The starting design was a 66-residue minibinder, a short loop followed by two helices, and it had no well-defined position on its target, pyridoxamine 5'-phosphate oxidase. Every structure and outcome described here was computed rather than measured.

Target sequence: MTTPSASSPSVARMVELVREESLRLLASVSMGRVGFTHQALPVIRPVNHLVTDNGDIVIRTHAGAALLTSASASEVVVYEADRIDEDTHTGWSVMVTGKASRVTDPQVLSRYHVELTPWVNRDMEYVVRIKAELVAGYRLTR

Starting design: MNPDEPMTLAEAQAFLRKLQRAERGIERRQRRRPSARNEQQLYDIRRFIAAQQRLVRKAEREEAAS

Computed backbone of the complex, before any changes:
Amino acid sequence: MTTPSASSPSVARMVELVREESLRLLASVSMGRVGFTHQALPVIRPVNHLVTDNGDIVIRTHAGAALLTSASASEVVVYEADRIDEDTHTGWSVMVTGKASRVTDPQVLSRYHVELTPWVNRDMEYVVRIKAELVAGYRLTR
Amino acid sequence: MNPDEPMTLAEAQAFLRKLQRAERGIERRQRRRPSARNEQQLYDIRRFIAAQQRLVRKAEREEAAS
Repeated sequence: MTTPSASSPSVARMVELVREESLRLLASVSMGRVGFTHQALPVIRPVNHLVTDNGDIVIRTHAGAALLTSASASEVVVYEADRIDEDTHTGWSVMVTGKASRVTDPQVLSRYHVELTPWVNRDMEYVVRIKAELVAGYRLTR
Repeated sequence: MNPDEPMTLAEAQAFLRKLQRAERGIERRQRRRPSARNEQQLYDIRRFIAAQQRLVRKAEREEAAS
């Protein structure tokens, strides 16, 4: 008489991650989505990002005028990235909220290795920094 | 406003309210003209709201404990 397995496979579990691991995971991917409001309307846009040594999120966007204007500098935005395996439904999700501002200092711009490909309208290209003020990271495990 | 100043609890709460207002707007649009784009936006905004609510509650607990 054999003993049955100890348990059935459990449902996926959500495990809260600490700030440092959350930002490391965010840095491990190159794309996410920025969310904010403009004139009371929601805007959610996929963008490329990188995470600085200080933990800030830097994005480059060609249609960023609505994201930041001189009148709305320092507005709070949300940034999210994830990697979920479709087959196992495991992985992680990280969300950051914090103040956003346009990066204009040429030395700072060059440090982010922004490779500008000429576009029809180059004045529409922005580099935006999002401070990682509040960070929520979760891992989905089996 | 100084972008390097830490976000205050009041600012975090205000952002949550902005997200909630945006959700209601998308819901109205979806009811009037259903679309896959509105459905995706509702999914995304609701995830943002849920996470922002958790962050705000955590910040509120930390402020009350200090």

The first variant put asparagine in place of Gln41 in the binder's second helix, which had no reliable contacts to begin with. Of the two designs, the variant was the better predicted binder, and it became the running best. It settled onto the target, yet Asn41 made no lasting contact, so the contacts do not explain the gain.

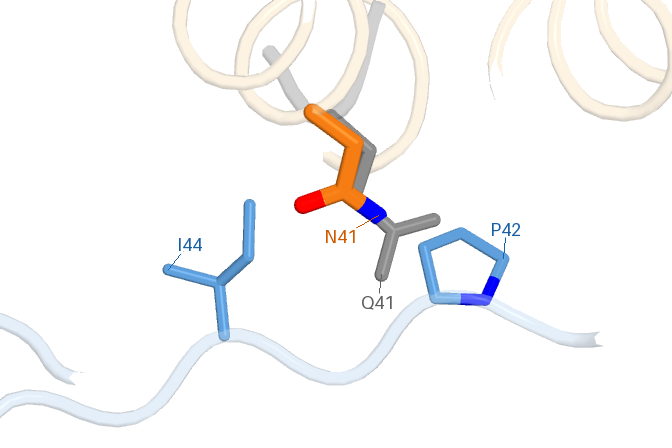
Asparagine in place of Gln41 near the target's Pro42 and Ile44, with the old side chain gray, the new one orange and target residues blue. These views use one predicted model apiece and draw its polar contacts as dashes; only those that persist from model to model count as bonds in the text.

Next, methionine replaced both Gln52 and Arg54. Gln52 had hydrogen-bonded to the target's Thr97, while Arg54 had grazed its Ala136 and Tyr138. This variant was predicted to bind less strongly than the running best and was dropped. Its placement became uncertain. Losing the hydrogen bond may have mattered, but the two mutations cannot be separated here.

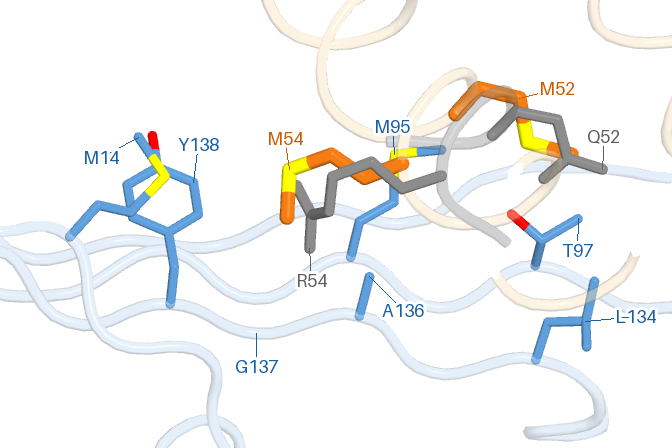
Methionines in place of Gln52 and Arg54, with the target's Met95, Thr97, Ala136 and Tyr138.

Methionine in place of Arg54 was then paired with aspartate in place of Ala22, a first-helix residue with no consistent target contact. The predicted effect on binding was favorable, and both mutations were kept. Asp22 rested against the target's Ala40, and Met54 against its Met95 and Tyr138. The binder's Lys58 also reached the target's Val135, and its Arg61 formed a salt bridge with Glu16, although its Phe48 lost contact with Val78. A flexible, nonpolar methionine plausibly suits that greasy patch better than arginine, but the credit belongs to the pair.

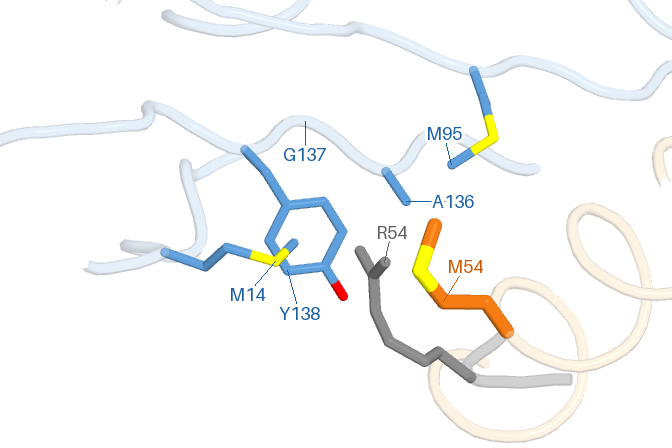
Methionine in place of Arg54, with the target's Met95, Ala136 and Tyr138.

Glutamine went in place of Arg47, which had only brushed the target's Ile44. Predicted binding fell far below the running best, and the arginine stayed. The model could no longer place the binder with confidence, a larger effect than so light a contact explains.

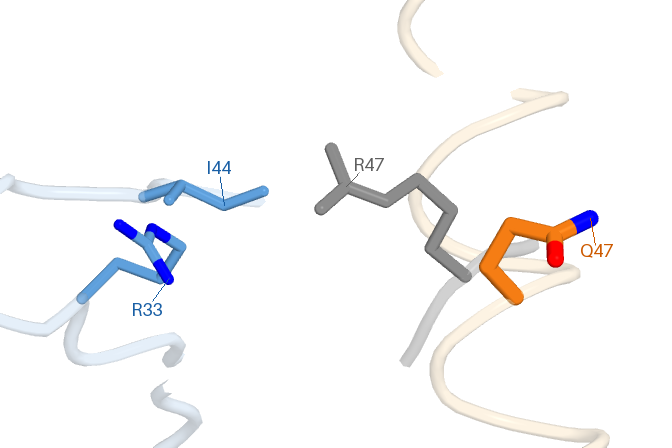
Glutamine in place of Arg47, with the target's Arg33 and Ile44.

In the first helix, glutamate replaced Phe15, whose ring lay against the target's Val76. The variant's predicted affinity trailed that of the running best by a wide margin. No clear binding position remained, perhaps because a charged carboxylate is a poor substitute for a broad nonpolar ring beside valine.

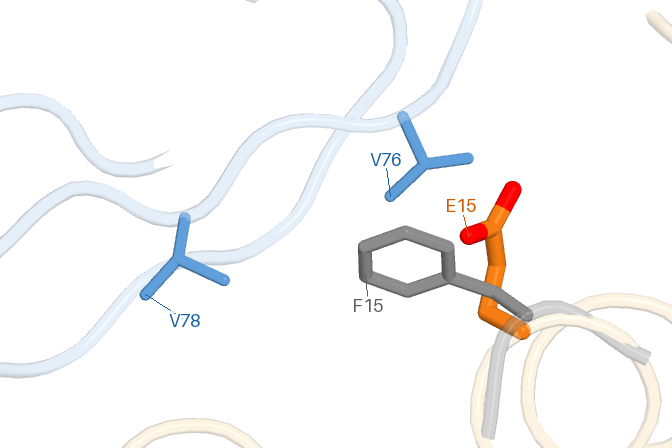
Glutamate in place of Phe15, laid onto the earlier design's pose, with the target's Val76 and Val78.

Glutamates then replaced Gln52 and Lys58. Gln52 had leaned on the target's Thr97 and hydrogen-bonded to it, while Lys58 had formed a salt bridge with the target's Glu16 and lain along Val135 and Ala136. Of the two designs, the running best was by far the better predicted binder. The variant had no dependable pose. Reversing the charge at position 58 could turn attraction to Glu16 into repulsion, though the other glutamate may share the blame.

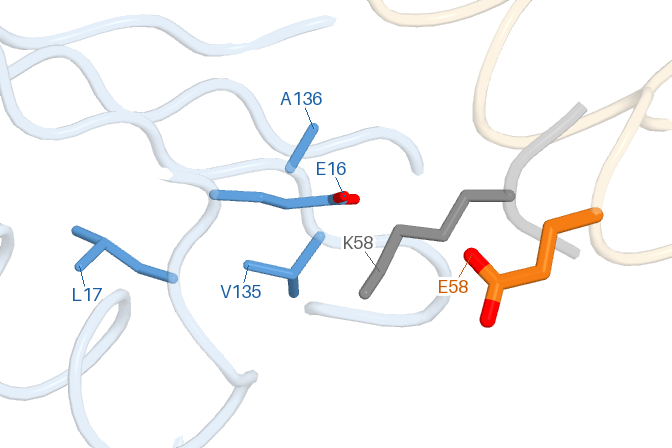
Glutamate in place of Lys58, with the target's Glu16, Val135 and Ala136.

Another variant put tryptophan in place of Met1, which touched the target's Ser74 and Lys99, and leucine in place of Phe15, the ring against the target's Val76. It was predicted to bind much less strongly than the running best, and its position was unresolved. Tryptophan might crowd the start of the loop, or leucine might cover too little surface; this pairing cannot say which.

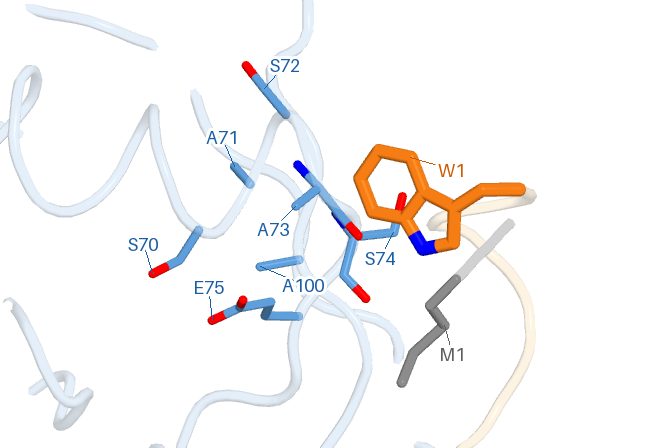
Tryptophan in place of Met1, laid onto the earlier design's pose, with the target's Ser72, Ala73 and Ser74.

Glutamine was tried in place of Leu55, which nestled among the target's Val96, Thr97, Leu134, Val135 and Ala136. The modelled effect on binding was severely detrimental, and no convincing complex emerged. Glutamine is not far from leucine in size, so the likely problem was polarity: burying an amide costs it hydrogen bonds to water that a largely nonpolar surface does little to replace.

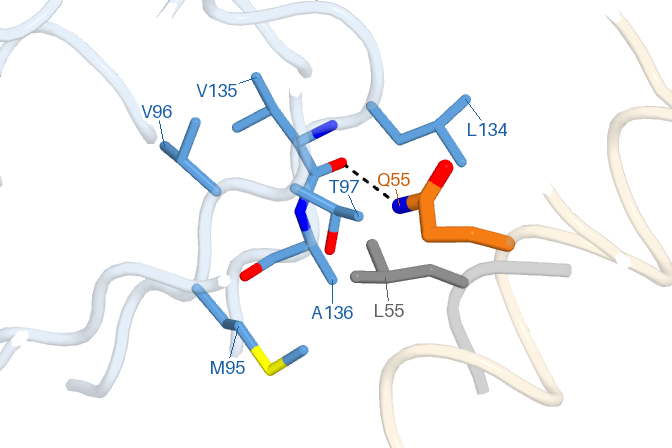
Glutamine in place of Leu55, with the target's Met95 to Thr97 and Leu134 to Ala136.

One helical turn along, isoleucine replaced Ala59, which just reached the target's Leu134. Predicted binding dropped sharply against the running best, and the binder's placement became unclear. A nonpolar neighbor does not guarantee room for a larger side chain. The branched isoleucine may have been too bulky here, and it also favors helices less than alanine does.

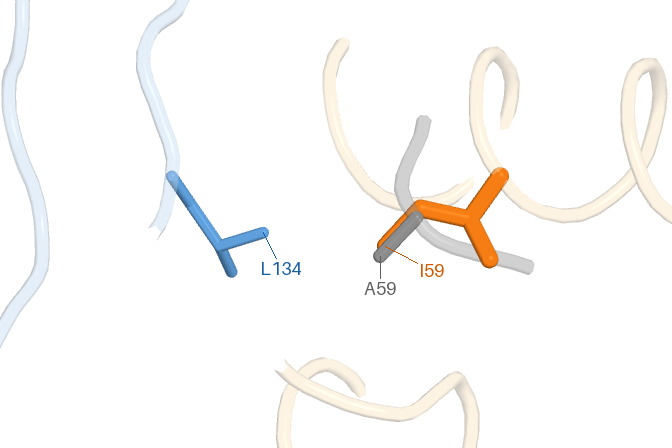
Isoleucine in place of Ala59, with the target's Leu134.

Glycine in place of Asp44 came together with aspartate in place of Gln52. Asp44 had rested on the target's Pro42 and Ile44, and Gln52 on its Thr97, with a hydrogen bond. The pair's predicted affinity trailed that of the running best, and the pose was again uncertain. Glycine removes a side chain and can loosen a helix, while aspartate shortens the reach toward Thr97 and adds charge. Either could have contributed.

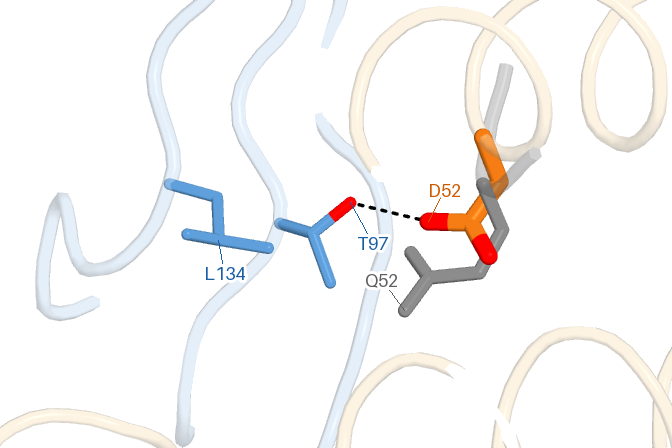
Aspartate in place of Gln52, with the target's Thr97 and Leu134.

In the binder's loop, glutamine replaced Met7, which lay against the target's Val76, Glu133 and Leu134 and made a backbone hydrogen bond to Glu133. Between this variant and the running best, the prediction heavily favored the running best. The variant found no settled position. Since glutamine can make the same backbone bond, the loss probably reflects the nonpolar packing of the methionine side chain.

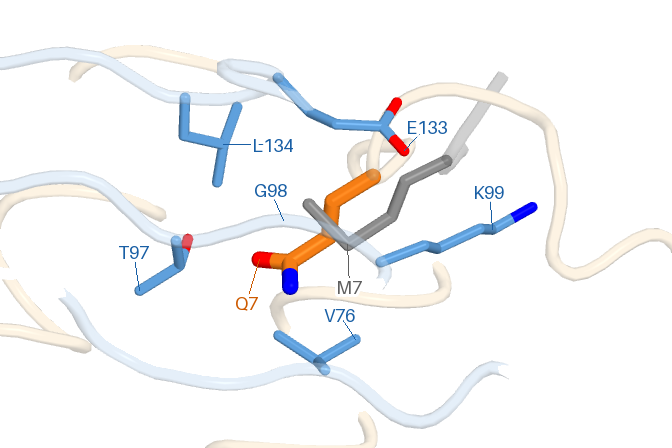
Glutamine in place of Met7, laid onto the earlier design's pose, with the target's Val76, Lys99, Glu133 and Leu134.

Leucine then went in place of Phe48, which sat on the target's Gly35, Phe36, Pro42 and Ile44. The variant was predicted to bind much more strongly and became the running best. Leu48 kept all four partners, while farther along the helix Leu55 gained the target's Met95 and Ala59 settled against its Leu134. The smaller side chain may have let the whole helix sit more snugly without giving up nonpolar contact.

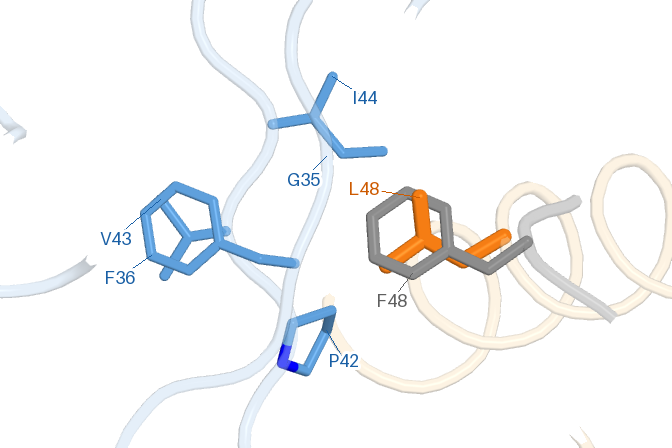
Leucine in place of Phe48, with the target's Gly35, Phe36, Pro42 and Ile44.

The next variant put glycine in place of Glu5, whose backbone hydrogen-bonded to the target's Lys99, and threonine in place of Asp44, which touched the target's Pro42 and Ile44. The predicted effect on binding was about neutral, and neither mutation was carried forward. Both positions kept their contacts, and the binder's Lys58 came up against the target's Glu16. A backbone bond needs no particular side chain, and threonine apparently covered the same spot as aspartate.

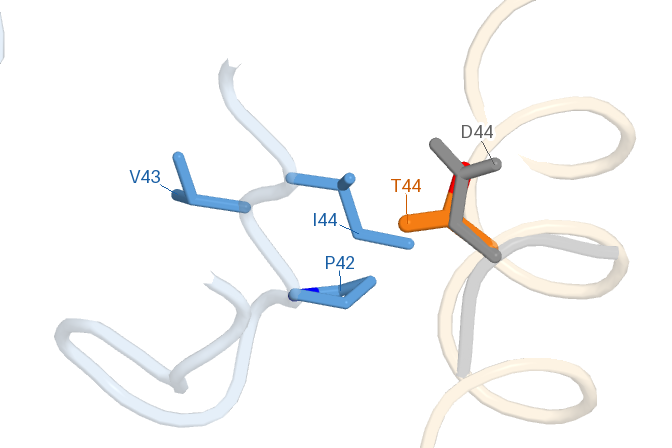
Threonine in place of Asp44, with the target's Pro42, Val43 and Ile44.

Glycine in place of Glu5 was also combined with leucine in place of Gln52, which now touched the target's Val78 as well as hydrogen-bonding to Thr97. Predicted binding was essentially flat, so the running best stood. Gly5 kept the backbone bond to the target's Lys99, and Lys58 again met its Glu16. Leu52 lay against Thr97 without the hydrogen bond or the Val78 contact. That bond therefore seems dispensable in this background, and its loss is an incomplete explanation for the earlier results at position 52.

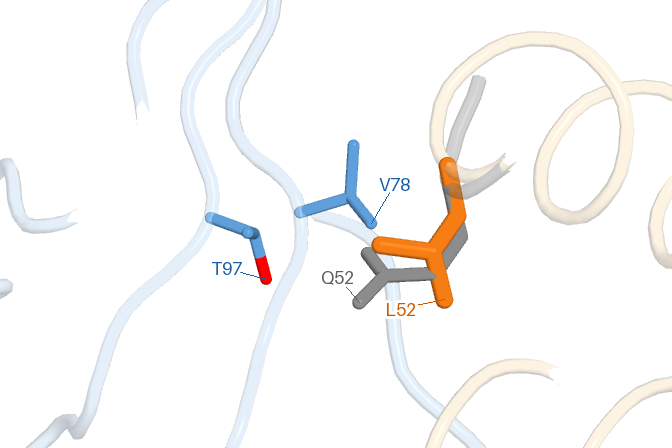
Leucine in place of Gln52, with the target's Val78 and Thr97.

Glutamate then replaced Asp4, which had no regular target contact, and isoleucine replaced Phe15, which now spanned the target's Val76 and Val77. The predicted affinity fell far short of the running best, with no trustworthy pose. Position 15 is the likelier cause, since isoleucine is nonpolar but lacks the ring's reach, although it was not tested alone.

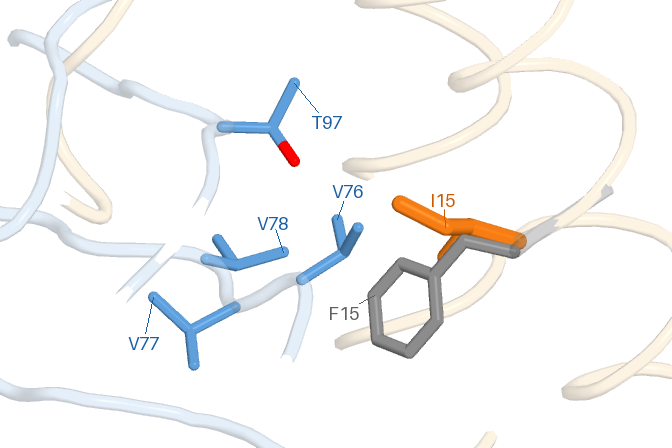
Isoleucine in place of Phe15, laid onto the earlier design's pose, with the target's Val76, Val77, Val78 and Thr97.

Glutamate in place of Phe15 was combined with threonine in place of Asp44, altering the contacts with the target's Val76 and Val77 and with its Pro42 and Ile44, respectively. Of the two designs, the running best was much the stronger predicted binder, and the variant could not be placed reliably. Threonine had been tolerated in another pair, whereas this glutamate had been damaging alone, which points to the loss of Phe15.

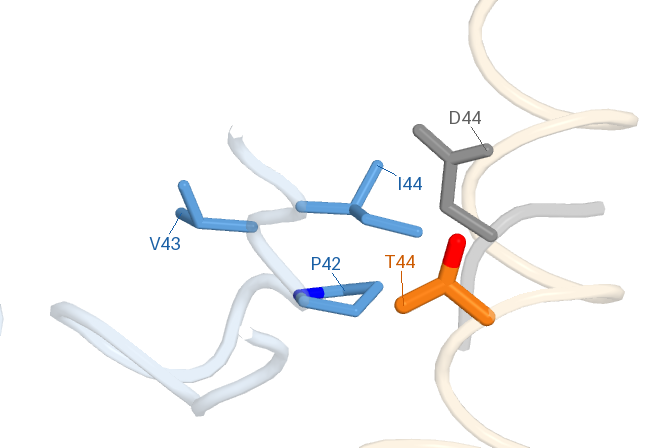
Threonine in place of Asp44, with the target's Pro42, Val43 and Ile44.

The best design overall carried aspartate in place of Ala22, asparagine in place of Gln41, leucine in place of Phe48 and methionine in place of Arg54. It was predicted to bind far better than the start, with a confidently modelled interface.

Final design: MNPDEPMTLAEAQAFLRKLQRDERGIERRQRRRPSARNEQNLYDIRRLIAAQQMLVRKAEREEAAS

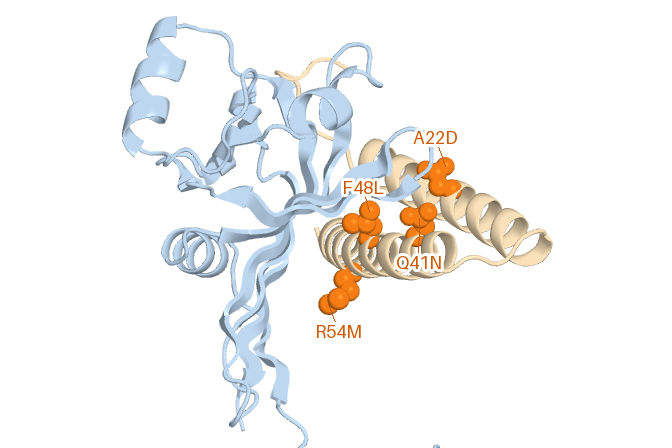
The whole final complex, with the target pale blue, the binder pale orange and the side chains that differ from the start as orange spheres.

Against this target, the predictions favor well-fitted nonpolar side chains laid across its strands. On the binder's second helix, that means leucine rather than phenylalanine at 48, over the target's Gly35, Phe36, Pro42 and Ile44, and leucine at 55, between the target's Met95 to Thr97 and Leu134 to Ala136. A small alanine suits position 59, and methionine at 54, supported only as part of a pair, covers the target's Met95 and Tyr138. The binder's Met7 and Phe15 supply further nonpolar contact around the target's Val76, while its loop makes backbone hydrogen bonds to the target's Ser74, Lys99 and Glu133.

At the edges, the predictions favor keeping the binder's Lys58 and Arg61 near the target's Glu16, and its Glu11 paired with the target's Lys99. The binder's Arg47 was also preferred to glutamine, despite ending up near the like charge of the target's Arg33. Binder positions 5, 44 and 52 tolerated glycine, threonine and leucine, respectively. The changes to avoid are polar side chains at 7 or 55, extra bulk at 48 or 59, and giving up the ring at 15. Acidic residues at 52 or 58 also look unpromising, though they were only tried in pairs.